The target is a Roadblock/LAMTOR2 domain-containing protein from Bradymonadales.

Target sequence: MSALPVNLERRRKRSTQTITALTLQLEHIFEREHLRNFTLGDSRGLVIAQAGDSAESDILAAYAPLLCRSTEKGHRERILARMPQFVPGIESDAIHVKSFEVDGEPLFLTIVGQPGVYRHVGMYRAVTGVRRILGQIPPA

Starting antibody Fv, with each chain numbered sequentially: VH: QVQLVQSGAEVKKPGASVKVSCKASGYTFTDTVMHWVRQAPGQGLEWMGYIFPHSGTTKYNEKFKGKATMTSDTSASTAYMELSSLRSDDTAVYYCARSEDLPNLILPYWGQGTTVTVSS VL: DIVMTQSPSTLSASVGDRVTITCKASQSISDYLAWYQQKPGKAPKLLISDASTLQSGVPSRFSGSGSGTEFTLTISSLQPDDFATYFCQQSFSATLTFGQGTKLEIK

Computed backbone of the complex, before any changes:
């Protein structure tokens, strides 16, 4: 008889109910803050939930861990300089990424909004909402 | 070991359609982007577009919009590319190719190619 | 679209020669350039990524250099297995483009 670690389930599917709740949370802030895009992604760069264009969200989620990972001089600027090739018309000071953890899993929220406008209140609300939704016990 | 196995050669008449398949194994199919590249006889390589199976989103080379339709079946780990309203200049070898990482668009893994011949 | 122009289109050389293939981009692509080798009837094989990063299993006689708009692939001492067609590809843009190819033939 073998005992499997409980953590083998940590990256399984999230219920449709959970994804819907996350999506509604992001859409609420997206509309209220007049954002272009709002994307929640995992450490593999895969979209979990988003508001805005889904093809843009795929790209934003893919880059979010990379944007947070390095303190190497010029790293962020080099990545953001390429971003308009994937997200037309975007400016680097319109993109804001926040990393945080839920149950030891790194997650990333990306806001795309008005250039040069800091959105820390909307970001804070989103992190708080995501933690609350994901901290709930999955449906039986 | 990553493998991309494509469907067999096709001979078609002008006006018909064709659907080429690319079955993936050796990795998580939904984690990476699948590209389609064509090569006409004696010609170079031409990127047609990609599909991201995780989201189902696609990006097409403008030249192939309306000609090519890319889809995937995640339960079968298979990508598809359909060409419509075939003409003789659609005669080519069609490759599927996988990117290594999500933000990286280099192509380390290729299928064996599918020859599509369109003749009147 | 970013146009990739290779030169020469055809190159004749002998075993042991040093050969150089050039690829020019119509705009700066930084170092987002890959090189592929293709033999008749076969799929392309990735040789070099990021302008100069040699892929695993590729012989060290292959090297790449360049940044911005001009790039080179060099084979320091040509071997019989190296007669093939070579393509560059930019990965800077979401719309991928390839050079037209350089056919390396035995002299």
């Amino acid at each position: 008889m073998s005992a499997l670690p409980v953590n083998l389930e940590r990256r399984r599917k999230r219920s449709t109910q959970t994804i819907t709740a996350l999506t509604l949370q992001l859409e609420h802030i997206f509309e209220r803050e007049h954002l272009r895009n709002f994307t929640l992604g995992d450490s593999r760069g895969l979209v979990i939930a988003q508001a805005g264009d889904s093809a843009e969200s795929d790209i934003l989620a893919a880059y979010a861990p990379l944007l947070c990972r390095s303190t190497e001089k010029g790293h962020r600027e080099r990545i953001l300089a390429r971003m308009p090739q994937f997200v037309p018309g975007i400016e680097s000071d319109a993109i804001h990424v926040k990393s945080f953890e839920v149950d030891g899993e790194p997650l990333f929220l990306t806001i795309v909004g008005q250039p040069g406008v800091y959105r820390h209140v909307g970001m804070y609300r989103a992190v708080t909402g995501v933690r609350r939704i994901l901290g709930q016990i999955p449906p039986a | 070991q990553v493998q991309l196995v494509q469907s067999g050669a096709e001979v078609k008449k002008p006006g018909a359609s064709v659907k080429v398949s690319c079955k993936a194994s050796g990795y998580t199919f939904t984690d990476t982007v699948m590209h389609w590249v064509r090569q006409a006889p004696g010609q170079g390589l031409e990127w047609m577009g990609y599909i991201f199976p995780h989201s189902g989103t696609t990006k097409y080379n403008e030249k192939f919009k309306g000609k090519a339709t890319m889809t995937s079946d995640t339960s079968a780990s298979t990508a598809y590319m359909e060409l419509s309203s075939l003409r003789s200049d659609d005669t080519a070898v069609y490759y599927c190719a996988r990117s290594e990482d999500l933000p990286n668009l280099i192509l380390p893994y290729w299928g064996q190619g599918t020859t599509v011949t369109v003749s009147s | 679209d970013i146009v990739m122009t290779q030169s020469p289109s055809t190159l004749s050389a002998s075993v042991g020669d040093r050969v150089t293939i050039t690829c020019k981009a119509s705009q700066s692509i930084s170092d987002y350039l890959a090189w592929y080798q293709q033999k008749p009837g076969k799929a392309p094989k990735l040789l070099i990524s990021d302008a100069s990063t040699l892929q695993s299993g590729v012989p060290s006689r292959f090297s790449g250099s360049g940044s911005g708009t001009e790039f080179t692939l060099t084979i320091s001492s040509l071997q019989p297995d190296d007669f093939a067609t070579y393509f560059c590809q930019q990965s800077f843009s979401a719309t991928l483009t390839f050079g037209q190819g350089t056919k390396l033939e035995i002299k």

All structures and effects described here come from computation, not from laboratory measurement.

The first variant makes the heavy-chain replacement T57N in CDR-H2, where the threonine rests against target S54 and A55 and hydrogen bonds to target D58. Predicted affinity rises sharply, and this becomes the running best. The asparagine keeps the contacts with A55 and D58 and adds a hydrogen bond to S54. Its amide reaches farther than threonine's hydroxyl, which probably lets it engage both polar side chains on this helix at once.

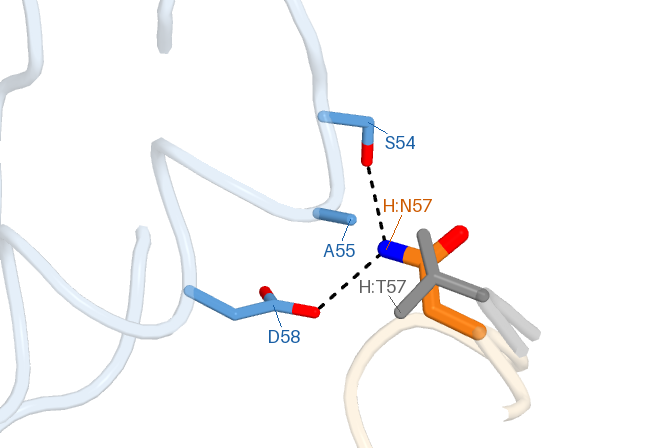
Heavy-chain T57N beside target S54, A55 and D58, with the old side chain in gray, the new one in orange and target residues in blue. The close-ups each come from a single predicted structure, whose polar contacts are dashed; the text goes by what most predictions agree on, which may be fewer bonds.

Next comes heavy-chain H54W, in the same loop. The histidine lies against target L46 and hydrogen bonds to the backbone of target V47. The replacement is predicted to diminish binding greatly. The antibody can no longer be placed reliably on the target, so there are no new contacts to interpret. Tryptophan may be too bulky to reproduce the histidine's fit.

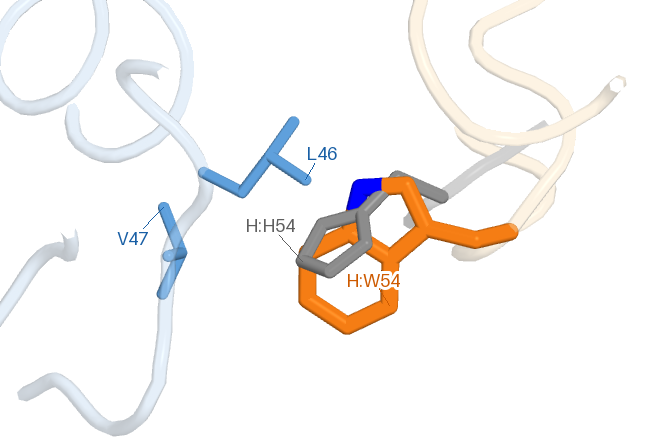
Heavy-chain H54W, overlaid on the earlier design's pose, with target L46 and V47.

Heavy-chain N57V exchanges the asparagine that bonds to target S54 and D58 and touches A55. Predicted affinity falls steeply. Valine still touches A55, but its hydrocarbon side chain cannot form hydrogen bonds, which suggests that the value of this position lies mainly in polar contacts.

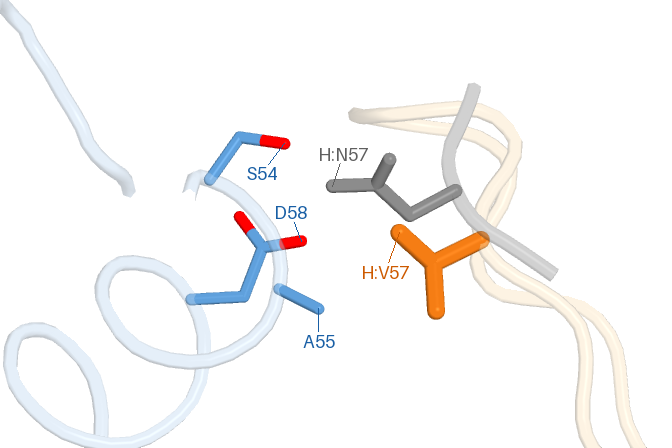
Heavy-chain N57V with target S54, A55 and D58.

Another variant combines heavy-chain D31Y, H54V and L102N. In the running best, D31 in CDR-H1 forms a salt bridge with target R44, H54 meets target L46 and V47, and L102 in CDR-H3 leans on target D58 and I59. The predicted effect is strongly negative, and no dependable binding arrangement emerges. A charge, a hydrogen-bonding ring and a hydrophobic side chain disappear together, so the loss cannot be assigned to any one of them.

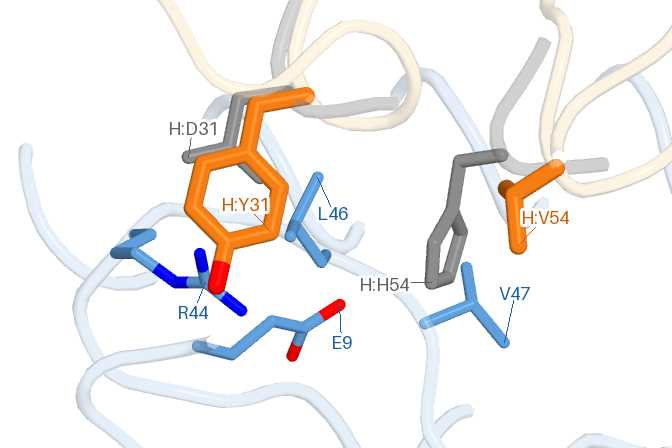
Heavy-chain D31Y and H54V, overlaid on the earlier design's pose, with target E9, R44, L46 and V47.

Heavy-chain F29K changes a CDR-H1 residue that has no consistent contact with the target. Predicted affinity decreases. The antibody adopts a different pose, with the lysine close to the similarly positive target R69. Repulsion may contribute. A phenylalanine at this position also commonly tucks into the antibody to support the loop, so the cost could be partly structural.

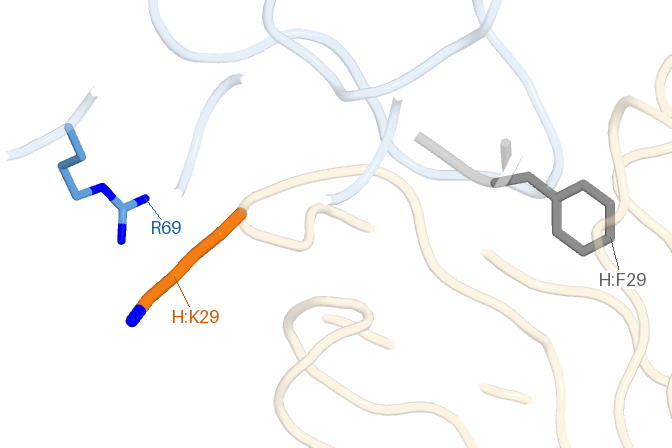
Heavy-chain F29K near target R69, with the earlier binder overlaid on the new pose.

With heavy-chain H54Y, a tyrosine takes over from the histidine that contacts target L46 and the V47 backbone. The result is a large fall in predicted affinity. Locally, things look reasonable: tyrosine touches both residues and still bonds to that backbone. However, the pose shifts, so heavy-chain F52 loses target L46, and heavy-chain L102 loses target D58 and I59. Making room for the longer side chain seems to cost packing elsewhere.

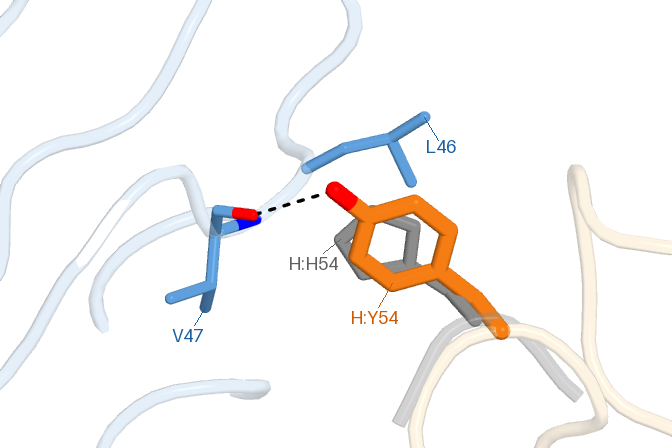
Heavy-chain H54Y with target L46 and V47.

Heavy-chain H54L puts an aliphatic side chain where the histidine meets target L46 and V47. Predicted affinity decreases sharply, and the modelled complex has no trustworthy pose. Leucine might seem a natural partner for these hydrophobic residues, but its side chain cannot hydrogen bond to the backbone, which may be part of the problem.

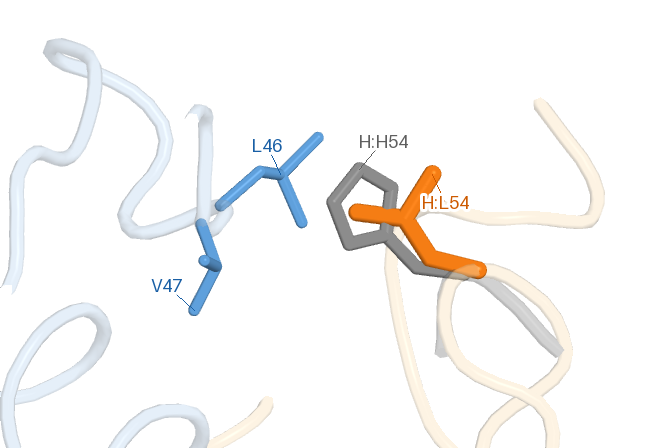
Heavy-chain H54L, overlaid on the earlier design's pose, with target L46 and V47.

The next variant joins heavy-chain T28G and D31L with light-chain S91A. T28 has no lasting target contact, D31 pairs with target R44, and S91 in CDR-L3 makes a backbone hydrogen bond to target R82. Together, the replacements are predicted to diminish binding substantially.

G28 remains out of contact, L31 rests on target L46 with the salt bridge gone, and the A91 backbone bonds to target Q85 instead. As the pose shifts, heavy-chain Y50, L102 and P103 pick up target F86, Y63 and I59, respectively. Meanwhile, heavy-chain F52 leaves target L46, and L102 leaves target D58 and I59. Losing the salt bridge is a plausible cause, although this variant does not isolate it.

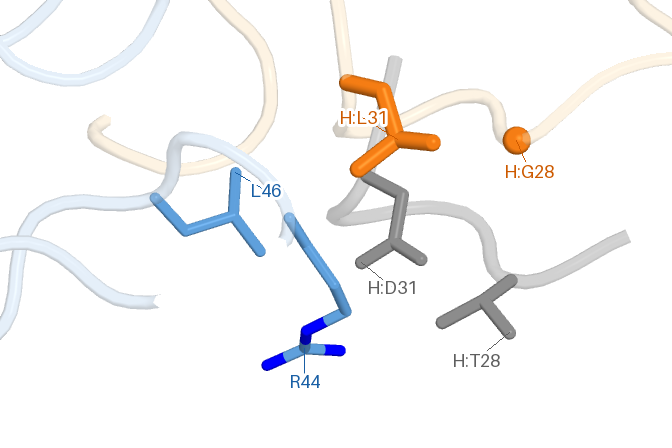
Heavy-chain D31L and T28G with target R44 and L46.

In CDR-H3, heavy-chain P103A replaces a proline that sits against target A62 and Y63 and bonds through its backbone to target R82. Predicted affinity increases, and the alanine joins N57 in the running best. It preserves those contacts, while light-chain D31 and Y32 now touch target R78, with Y32 also bonding to its backbone. Removing proline's rigid ring may let the loop and the neighboring light chain settle more comfortably.

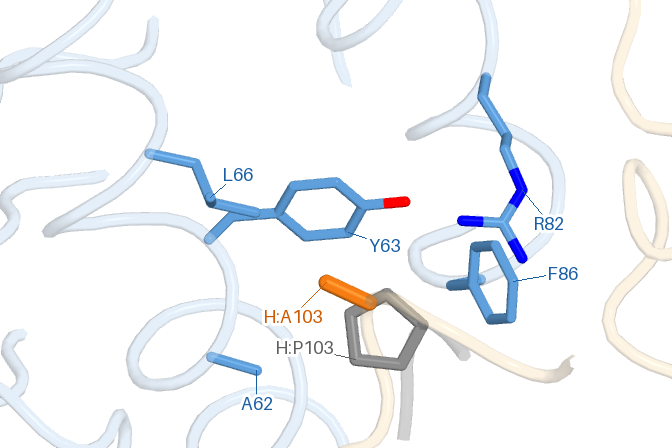
Heavy-chain P103A with target A62, Y63, L66, R82 and F86.

Light-chain F92Y adds a hydroxyl to a CDR-L3 residue that lies against target R82 and Q85 and makes a backbone hydrogen bond to R82. Predicted affinity is essentially unchanged, so the running best keeps its phenylalanine. Tyrosine makes the same contacts, suggesting that the shared ring and backbone do the work.

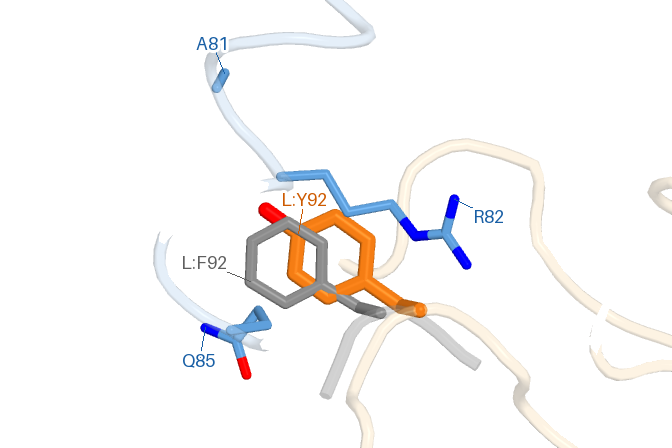
Light-chain F92Y with target A81, R82 and Q85.

Heavy-chain S55T and L102T arrive together with light-chain Y32Q. S55 hydrogen bonds to target D58, L102 covers target D58 and I59, and Y32 in CDR-L1 contacts target R78 and R82, bonding to the R78 backbone. Predicted affinity falls a long way, and the antibody's placement becomes uncertain. Threonine's branch could disturb the bond at position 55, while the other replacements remove broad packing surfaces, but their separate effects are unknown.

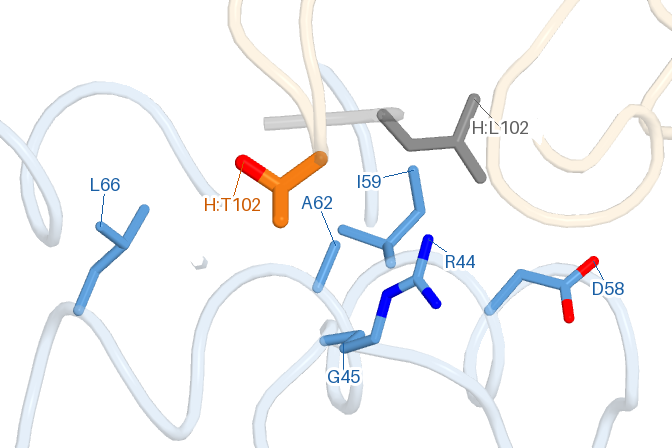
Heavy-chain L102T, overlaid on the earlier design's pose, with target R44, G45, D58, I59, A62 and L66.

A further combination is heavy-chain H54V and A103L with light-chain Y32A. Beforehand, H54 engages target L46 and V47, A103 contacts target A62, Y63 and R82, and Y32 lies along target R78 and R82. The predicted effect is heavily negative, with no convincing pose. Given the single replacements at position 54, losing the histidine might be enough, so this says little about the other two changes.

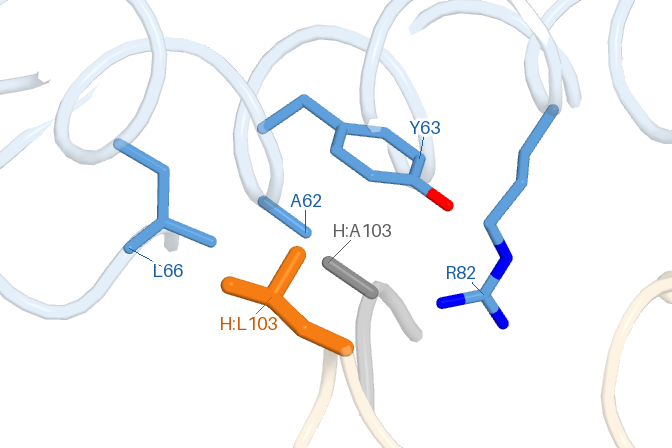
Heavy-chain A103L with target A62, Y63, L66 and R82.

Heavy-chain N57S shortens the side chain that bonds to target S54 and D58 and rests on A55. This is predicted to diminish binding. Serine retains only the bond to D58. The series at this position now suggests that both polarity and reach matter: valine bonds to neither S54 nor D58, serine and threonine bond to D58, and asparagine engages both.

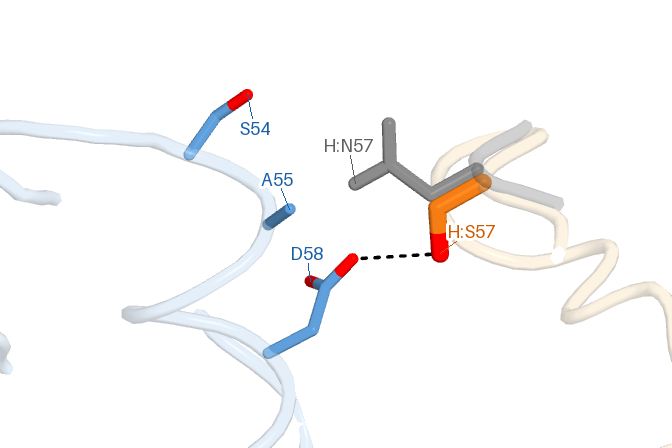
Heavy-chain N57S with target S54, A55 and D58.

Heavy-chain H54S offers a small polar residue in place of the histidine at target L46 and V47. There is a steep decrease in predicted affinity. The serine makes no persistent contact with the target, probably because it is too short. Histidine appears to combine size, shape and hydrogen bonding in a way that none of the alternatives tried here can match.

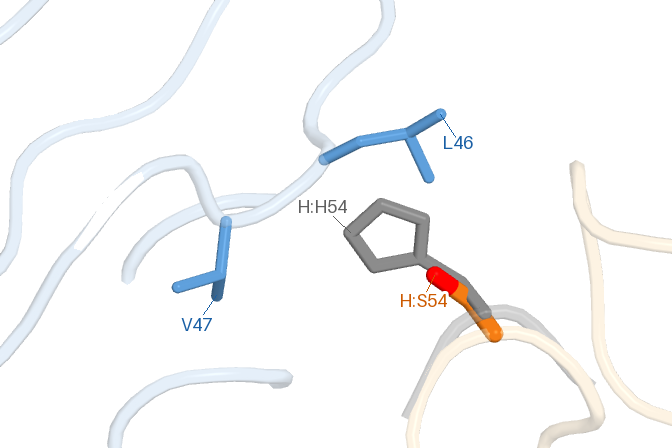
Heavy-chain H54S with target L46 and V47.

Heavy-chain F52V and D101S are next combined with light-chain F92Y. F52 in CDR-H2 presses against target L46 and D58, D101 in CDR-H3 has no regular target contact, and F92 meets target R82 and Q85. The combination is predicted to boost binding, and all three replacements enter the running best.

V52 only grazes target D58, S101 stays out of contact, and Y92 keeps the phenylalanine's interactions. Heavy-chain N57 gains packing against target S54. However, the backbone bond from heavy-chain A103 to target R82 is lost, as are the light-chain D31 contact and Y32 hydrogen bond with target R78. These contacts do not readily explain the gain. Since F92Y alone is neutral, the heavy-chain pair is the likelier source, but neither is tested separately.

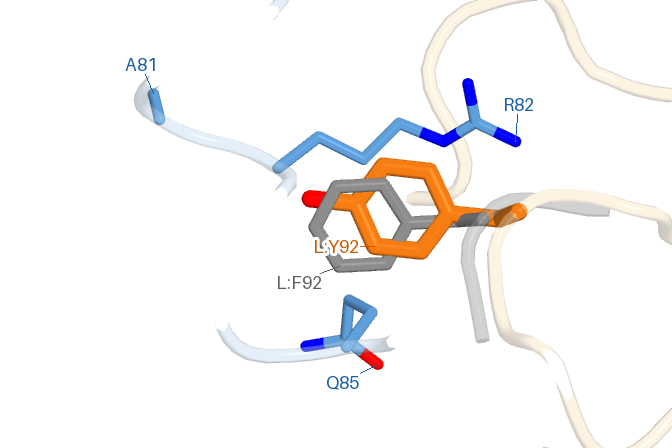
Light-chain F92Y with target A81, R82 and Q85.

That variant is the best overall, carrying heavy-chain F52V, T57N, D101S and P103A along with light-chain F92Y. Its predicted affinity is far above that of the starting design, and its interface is modelled with confidence.

Final sequence: VH: QVQLVQSGAEVKKPGASVKVSCKASGYTFTDTVMHWVRQAPGQGLEWMGYIVPHSGNTKYNEKFKGKATMTSDTSASTAYMELSSLRSDDTAVYYCARSESLANLILPYWGQGTTVTVSS VL: DIVMTQSPSTLSASVGDRVTITCKASQSISDYLAWYQQKPGKAPKLLISDASTLQSGVPSRFSGSGSGTEFTLTISSLQPDDFATYFCQQSYSATLTFGQGTKLEIK

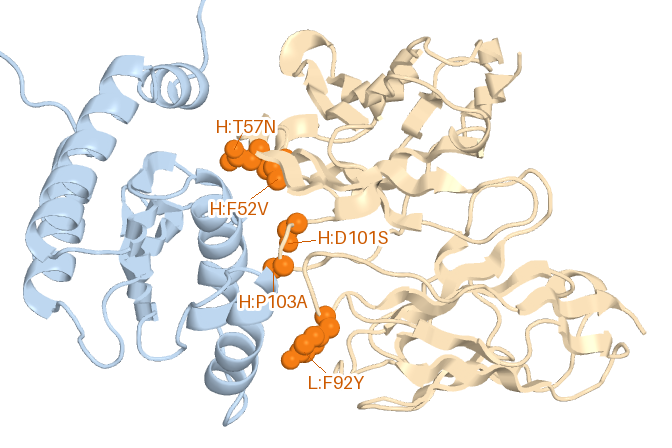
The whole final complex, with the target in pale blue, the binder in pale orange and side chains that differ from the start as orange spheres.

Against this target, the predictions most clearly favor well-fitted polar side chains in CDR-H2. Heavy-chain position 54 calls for histidine, lying against target L46 and bonding to the V47 backbone. Heavy-chain position 57 does best with asparagine, spanning target S54 and D58.

The rest of the favored interface is less directly tested. On the heavy chain, acidic D31 pairs with target R44, the S55 hydroxyl bonds to target D58, and hydrophobic L102 and L105 cover target I59 and F86, respectively. Alanine is preferred to proline at heavy-chain position 103, beside target A62 and Y63. On the light chain, Y32 and either phenylalanine or tyrosine at 92 supply aromatic rings around target R82, backed by backbone hydrogen bonds from positions 91 and 92, while small A94 meets target F86.

The predictions argue against exchanging heavy-chain H54, putting a shorter or nonpolar residue at heavy-chain 57, or placing lysine at heavy-chain 29. Combinations that remove heavy-chain D31, S55 or L102, or light-chain Y32, also fare poorly, so those residues are best kept until single replacements show which of them matter.